# Mutating a minibinder against FAD assembly factor SdhE

Target sequence: METRKRKLKFRAWRRGFREMDLLMGSFADKHIAAFGESELDEFERLLIVPDWEVYAWLIGQTPIPDNQRGPVLDQLIAFRYAAQAG

Starting binder: SSKLVEEIKKIVKDEDYSADELIDSATRLFRKLLELKRRKGKDVKEDRRFLRIVRRYFRRKIENGADDEELRNDIKHFLRVIARKVKKVLQ

Predicted structure:
Amino acid sequence: METRKRKLKFRAWRRGFREMDLLMGSFADKHIAAFGESELDEFERLLIVPDWEVYAWLIGQTPIPDNQRGPVLDQLIAFRYAAQAG
Amino acid sequence: SSKLVEEIKKIVKDEDYSADELIDSATRLFRKLLELKRRKGKDVKEDRRFLRIVRRYFRRKIENGADDEELRNDIKHFLRVIARKVKKVLQ
Repeated sequence: METRKRKLKFRAWRRGFREMDLLMGSFADKHIAAFGESELDEFERLLIVPDWEVYAWLIGQTPIPDNQRGPVLDQLIAFRYAAQAG
Repeated sequence: SSKLVEEIKKIVKDEDYSADELIDSATRLFRKLLELKRRKGKDVKEDRRFLRIVRRYFRRKIENGADDEELRNDIKHFLRVIARKVKKVLQ
């Protein structure tokens, strides 16, 4: 569990796409400690989706597919909104 | 369906395009989508920003030595997104 969380944080910071490095990495730093197995599964799947596509979902350029919705993506949306406000 | 959607389908099915050629095709086809949206009176400012970001993403993938087959498939997925957006504008 802790090794998995550490590896996923590392991956979140290494997107090679500045906007997504900052967003995904900062999100993981703040939230991953509280994740259980199912949330880690969802987060890992989000990290596998091409970053341009996740970004498109977050800015409303494409609809979020039903099979990609979940509590972690909801938290990421809220995190992005809060980060823009502050 | 439109000529634009059919052109995208042909490009996606073709296995001989390089990643560079696919990025160039996606850029050109997205710009045609923008022209279509403008003719329909729609604001394209956010769409232009999105294209810039996506182009930069794909170019960096090439520069960083991304797996060619994986990258081509990723760009083809973007081309399919363009096709869906064209269909939506034409409805």

The structures and binding effects described here, however plausible, were computed rather than measured.

## His77 to Arg

The first mutant put arginine in place of binder His77, which lay against target Trp52 and hydrogen-bonded to target Glu53. As modeled, this appeared to leave binding unaffected, so the starting design remained the incumbent, the best so far. Arg77 formed a salt bridge with Glu53 but lost the tryptophan contact, and binder Asp74 now sat near Glu53, where repulsion may have offset the gain.

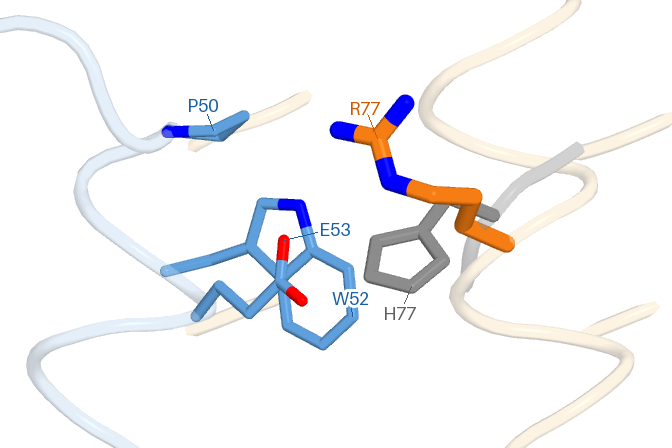
His77 to Arg, with the old side chain gray, the new one orange, and target Pro50, Trp52 and Glu53 blue. Only one of the repeated predictions is pictured each time, with dashes for its possible hydrogen bonds; the text counts only contacts that most of the models share.

## Asp47 to Asn, Arg60 to Ser, Lys85 to Thr

Binder Asp47 and Lys85 had both hydrogen-bonded to target Gln61, while Arg60 grazed target Gly16. With all three replaced, the incumbent was predicted to be the better binder by far. No reliable complex emerged, although disrupted bonding to Gln61 was one possible cause.

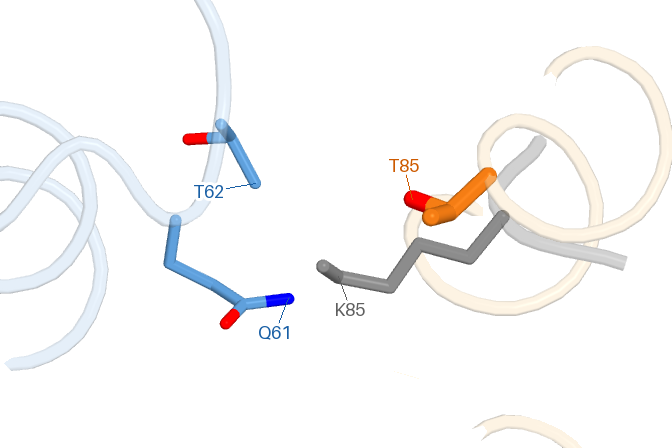
Lys85 to Thr beside target Gln61 and Thr62.

## Lys3 to Glu, Glu46 to Lys, Asp74 to Glu

Binder Lys3 had no lasting target contact, Glu46 brushed target Gln61, and Asp74 rested on target Pro50 and Trp52, hydrogen-bonding to the latter. The mutant's affinity was estimated to be lower than the incumbent's. Glu74 kept the bond but stopped packing against Trp52, perhaps because the longer acid fitted poorly. The salt bridge to target Glu19 also passed from binder Arg56 to Arg49.

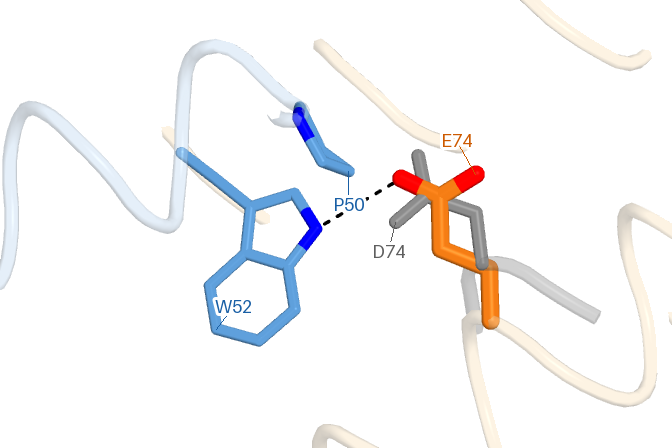
Asp74 to Glu beside target Pro50 and Trp52.

## Tyr57 to Asn, Phe58 to Val, Asp74 to Ile

All three original binder residues touched target Trp52, and Tyr57 also reached target Phe17 and Asp51. After these mutations, the binder was expected to bind far more loosely. It could not be placed with confidence, but removing two aromatic rings plausibly dismantled the cradle around Trp52.

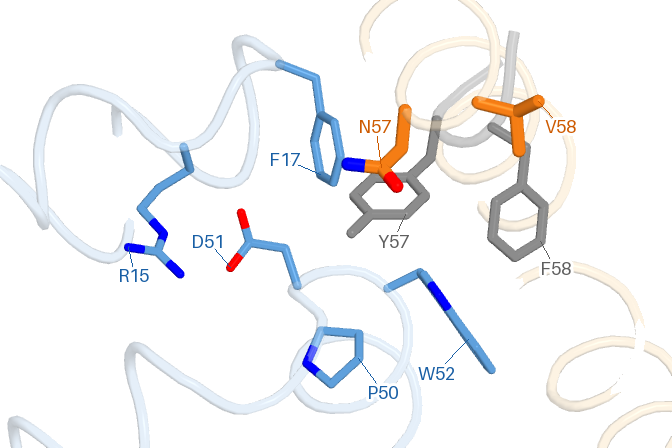
Tyr57 to Asn and Phe58 to Val near target Phe17, Asp51 and Trp52.

## Lys45 to Ala, Asp74 to Ser, His77 to Arg

Binder Lys45 made no steady contact, whereas Asp74 and His77, on helix 4, both met target Trp52. The sequence containing these mutations bound more tightly in the prediction and became the incumbent. Ser74 retained a hydrogen bond to Trp52, and Arg77 both packed against that ring and paired with target Glu53. Since arginine alone had brought no gain, removing the nearby negative charge may have let its salt bridge pay off, though a contribution from Ala45 could not be excluded.

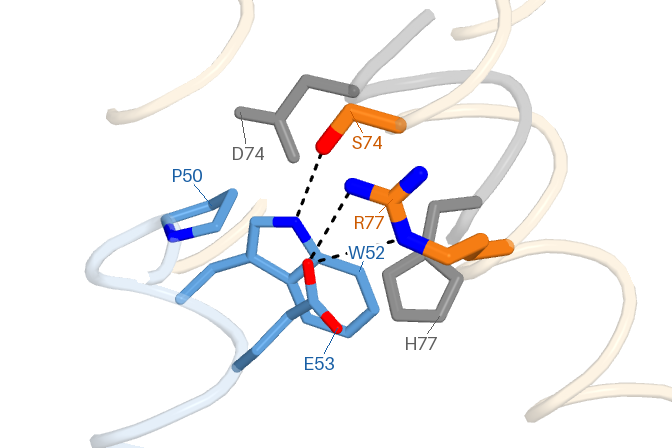
His77 to Arg and Asp74 to Ser beside target Pro50, Trp52 and Glu53.

## Asp47 to Ser, Phe78 to Val, Val81 to Tyr

Binder Asp47 had bonded to target Gln61, Phe78 touched target Trp52, and Val81 touched target Trp52 and Thr62. Against this mutant, the incumbent was computed to be much the better binder. No trustworthy structure resulted. Shrinking one neighbor of Trp52 while enlarging another may have spoiled the fit.

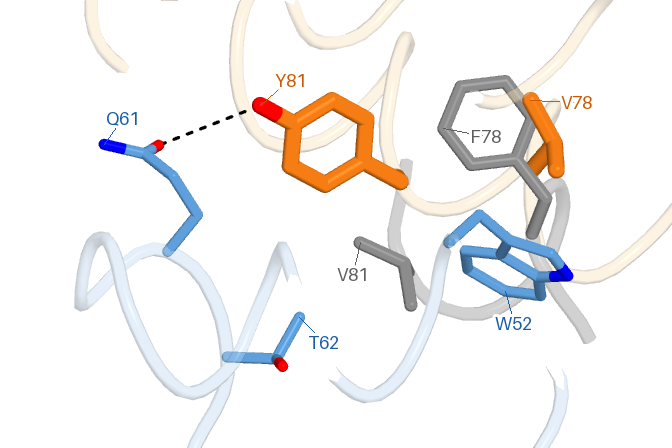
Val81 to Tyr and Phe78 to Val near target Trp52, Gln61 and Thr62.

## Asp47 to Thr, Tyr57 to Leu, Lys85 to Tyr

This mutant replaced both hydrogen-bond partners of target Gln61, along with the tyrosine spanning target Phe17, Asp51 and Trp52. Its estimated affinity was far below the incumbent's. The binding arrangement was uncertain, possibly because two separate parts of the interface were disturbed together.

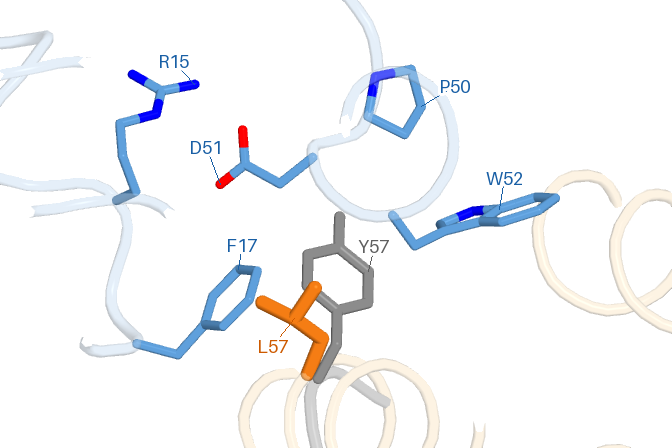
Tyr57 to Leu near target Phe17, Asp51 and Trp52.

## Arg49 to Tyr, Phe50 to Met, Phe58 to Tyr

On the incumbent's helix 3, Arg49 hydrogen-bonded to target Tyr55, Phe58 touched target Trp52, and Phe50 covered target Trp52, Tyr55, Ala56, Ile59 and Gln61. After the mutations, much looser binding was predicted. Met50 reached only Tyr55 and Ala56, and binder Tyr57 and Ser74 lost interactions with Trp52. Tyr49 packed against target Glu19 and Tyr55, and Tyr58 hydrogen-bonded to Trp52, but these gains apparently could not cover the losses.

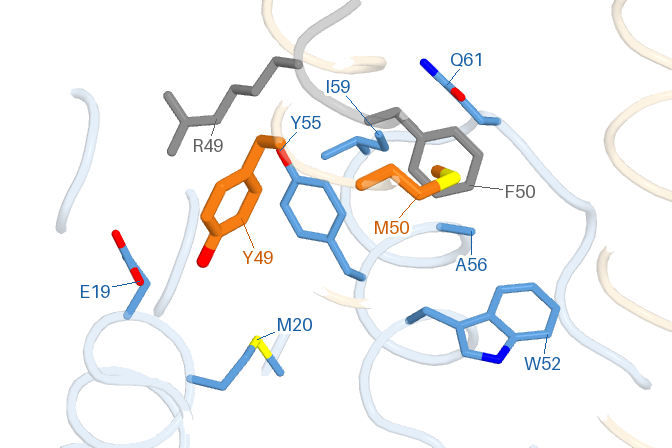
Phe50 to Met and Arg49 to Tyr near target Glu19, Tyr55, Ala56 and Ile59.

## Asp47 to Lys

This mutation reversed the charge of binder Asp47, a hydrogen-bond partner of target Gln61. The resulting sequence was modeled as binding more loosely than the incumbent. Lys47 merely leaned on Gln61, suggesting that the lost hydrogen bond mattered.

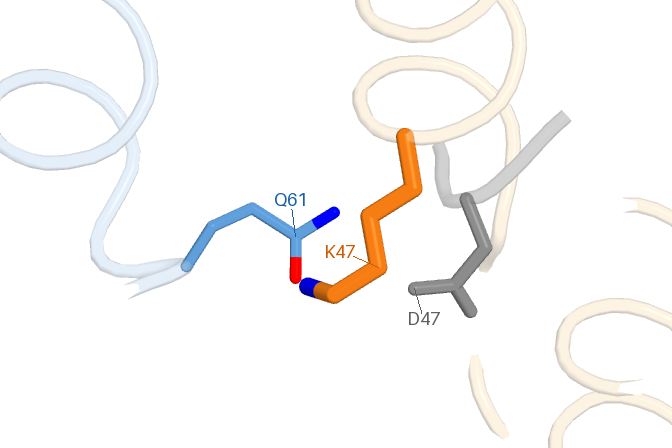
Asp47 to Lys beside target Gln61.

## Tyr57 to Lys, Arg60 to Tyr, Arg77 to Met

Binder Tyr57 had spanned target Phe17, Asp51 and Trp52, Arg60 bonded to the backbone of target Gly16, and Arg77 engaged target Trp52 and Glu53. The sequence carrying all three mutations bound far more weakly in the calculation. No dependable complex was available to explain this, but both an aromatic contact and a salt bridge had been sacrificed.

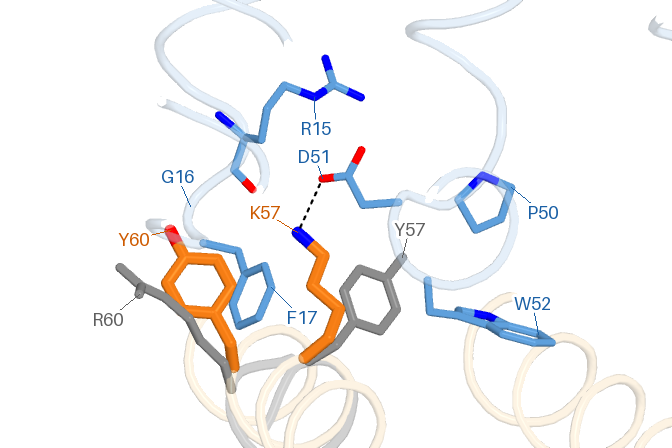
Tyr57 to Lys and Arg60 to Tyr near target Gly16, Phe17 and Trp52.

## Asp47 to Lys, Ile53 to Trp, Val81 to Met

Binder Asp47 bonded to target Gln61, Ile53 touched target Phe17 and Tyr55, and Val81 met target Trp52 and Thr62. Modeled together, the mutations appeared to enhance binding, and all three entered the incumbent.

Trp53 kept the isoleucine's partners, added target Glu19, Met20 and Trp52, and hydrogen-bonded to Glu19. Its broad ring, which carries an NH donor, seemed well suited to this largely hydrophobic patch with an acidic edge, although its effect was not isolated. Met81 kept the valine's contacts, and Lys47, unfavorable alone, now hydrogen-bonded to Gln61. Elsewhere, binder Arg56 and Arg60 settled against target Phe17, while binder Val54 left Trp52.

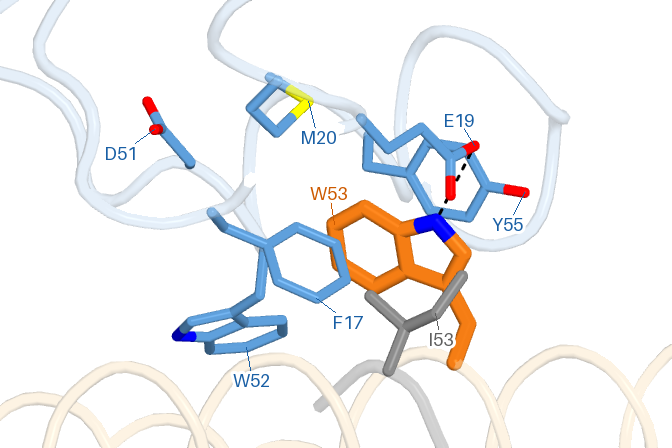
Ile53 to Trp among target Phe17, Glu19, Met20, Trp52 and Tyr55.

## Trp53 to Met, Ser74 to Phe, Phe78 to Val

Binder Trp53 filled the patch around target Phe17, while Ser74 hydrogen-bonded to target Trp52 and Phe78 lay against it. With these replaced, the incumbent was predicted to remain far stronger. The binder shifted on the target, Met53 missed target Glu19, Phe74 offered packing without hydrogen bonds, and binder Arg56 lost its salt bridge. Losing these polar anchors may have let the helices slide.

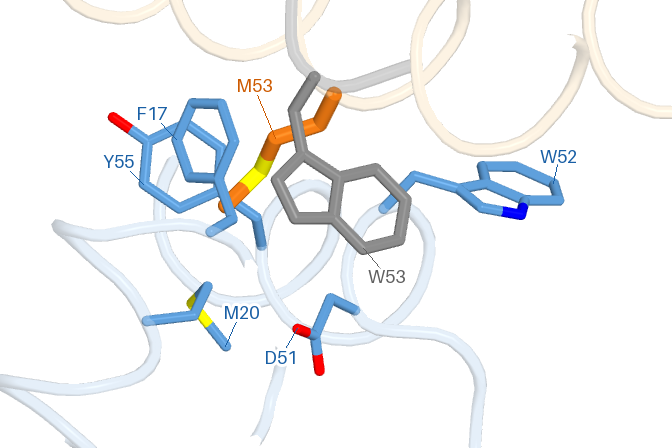
Trp53 to Met near target Phe17, Met20, Trp52 and Tyr55, with the old binder laid onto the new pose.

## Ser74 to Asn

Here asparagine alone replaced binder Ser74, which had hydrogen-bonded to target Trp52. The mutant's affinity was estimated to be higher, making it the incumbent. Asn74 kept only the backbone hydrogen bond to Trp52 but added packing against target Pro50, and binder Arg77 gained contact with both. Asparagine probably restored the reach of the original aspartate without its charge near target Glu53.

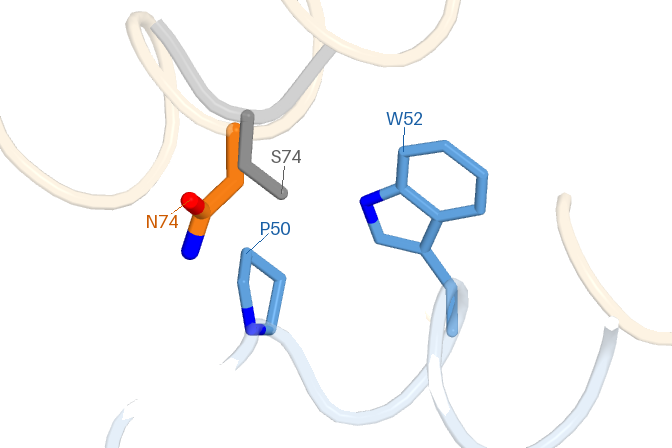
Ser74 to Asn beside target Pro50 and Trp52.

## Tyr57 to Leu, Lys61 to Ala, Asn64 to Ser

Binder Tyr57 covered target Phe17, Asp51 and Trp52, while Lys61 and Asn64 bonded to the target's loop backbone at Arg15 and Gly16, respectively. After the mutations, binding was expected to be much looser. Leu57 only skimmed Trp52, and the other two positions lost steady contact, presumably because the shorter side chains could not reach.

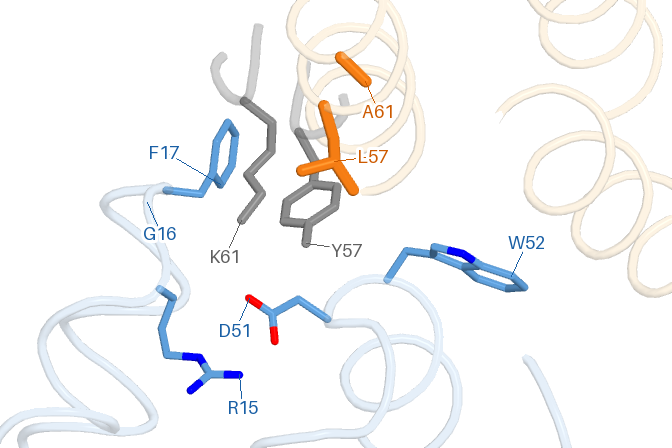
Tyr57 to Leu and Lys61 to Ala near target Arg15, Gly16, Phe17 and Trp52.

## Arg77 to Leu

Leucine replaced binder Arg77, which had rested on target Pro50 and Trp52 and paired with target Glu53. This sequence bound far more loosely in the prediction. Leu77 hardly met Trp52 or Glu53, and binder Lys61 released the target loop. As the only mutation, it suggested that arginine's length and charge helped seat the wider interface.

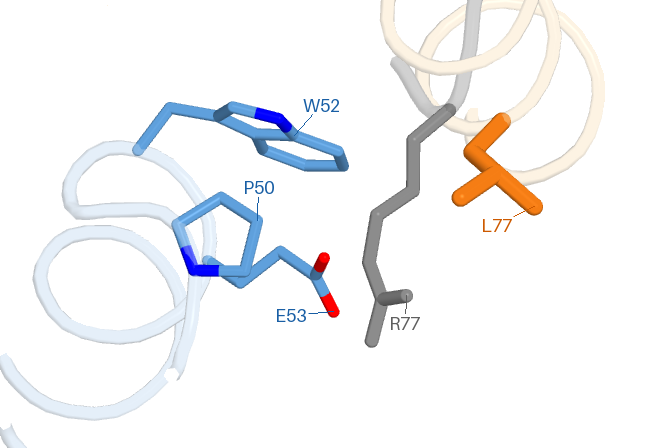
Arg77 to Leu beside target Pro50, Trp52 and Glu53.

## Arg60 to Lys, Lys61 to Ala, Asn64 to Arg

Binder Arg60 touched target Phe17, while Lys61 and Asn64 held the backbone of target Arg15 and Gly16. The modeled mutations appeared to leave binding about the same, so the incumbent stayed. Ala61 lost contact, but Lys60 still met Phe17, and Arg64 both bonded to and packed against Gly16. Lys61 thus seemed dispensable when its neighbors held the loop.

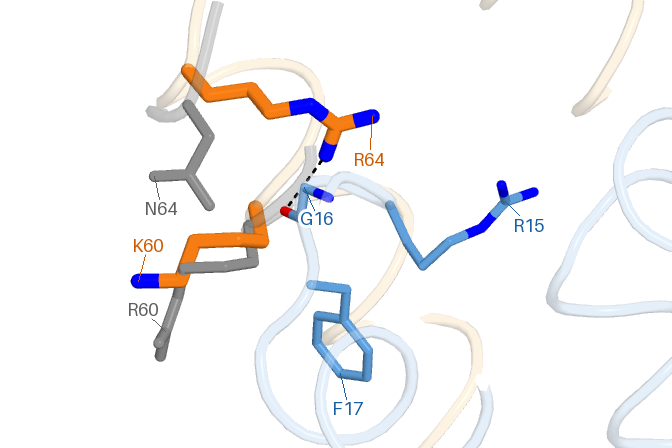
Asn64 to Arg and Arg60 to Lys beside target Arg15, Gly16 and Phe17.

## The final design and what the predictions favored

The best design overall: SSKLVEEIKKIVKDEDYSADELIDSATRLFRKLLELKRRKGKDVAEKRRFLRWVRRYFRRKIENGADDEELRNNIKRFLRMIARKVKKVLQ

It carried Lys45 to Ala, Asp47 to Lys, Ile53 to Trp, Asp74 to Asn (by way of Ser), His77 to Arg and Val81 to Met. It was predicted to bind far better than the start, with a confidently modeled interface.

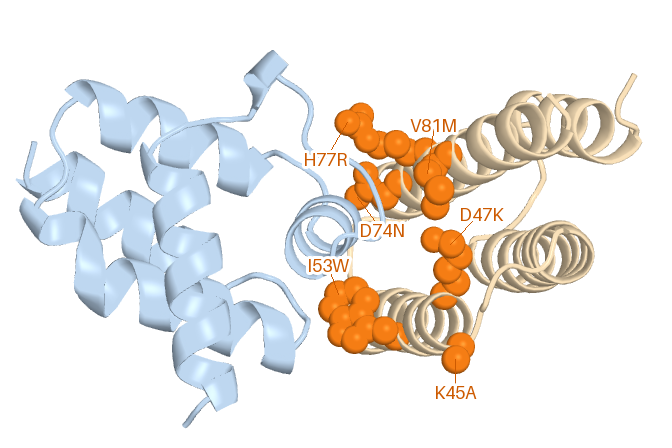
The final complex, with the target pale blue, the binder pale orange, and side chains differing from the start as orange spheres.

The predictions favored large hydrophobic side chains on binder helices 3 and 4: Trp53 and Tyr57 bridging target Phe17 and Trp52; Phe58, Phe78 and Met81 surrounding that target tryptophan; and Phe50 covering target Tyr55, Ala56 and Ile59. Around this core they favored binder Arg77 opposite target Glu53, neutral Asn74 beside target Pro50, hydrogen bonds from positions 47 and 85 to target Gln61, and a polar side chain at 61 or 64 long enough to reach the target loop.

They disfavored leucine at binder position 77 and losing the hydrogen bond at 47. Acidic or bulky hydrophobic residues at 74 and smaller replacements for the core aromatics also fared poorly, although that evidence came from combined mutations.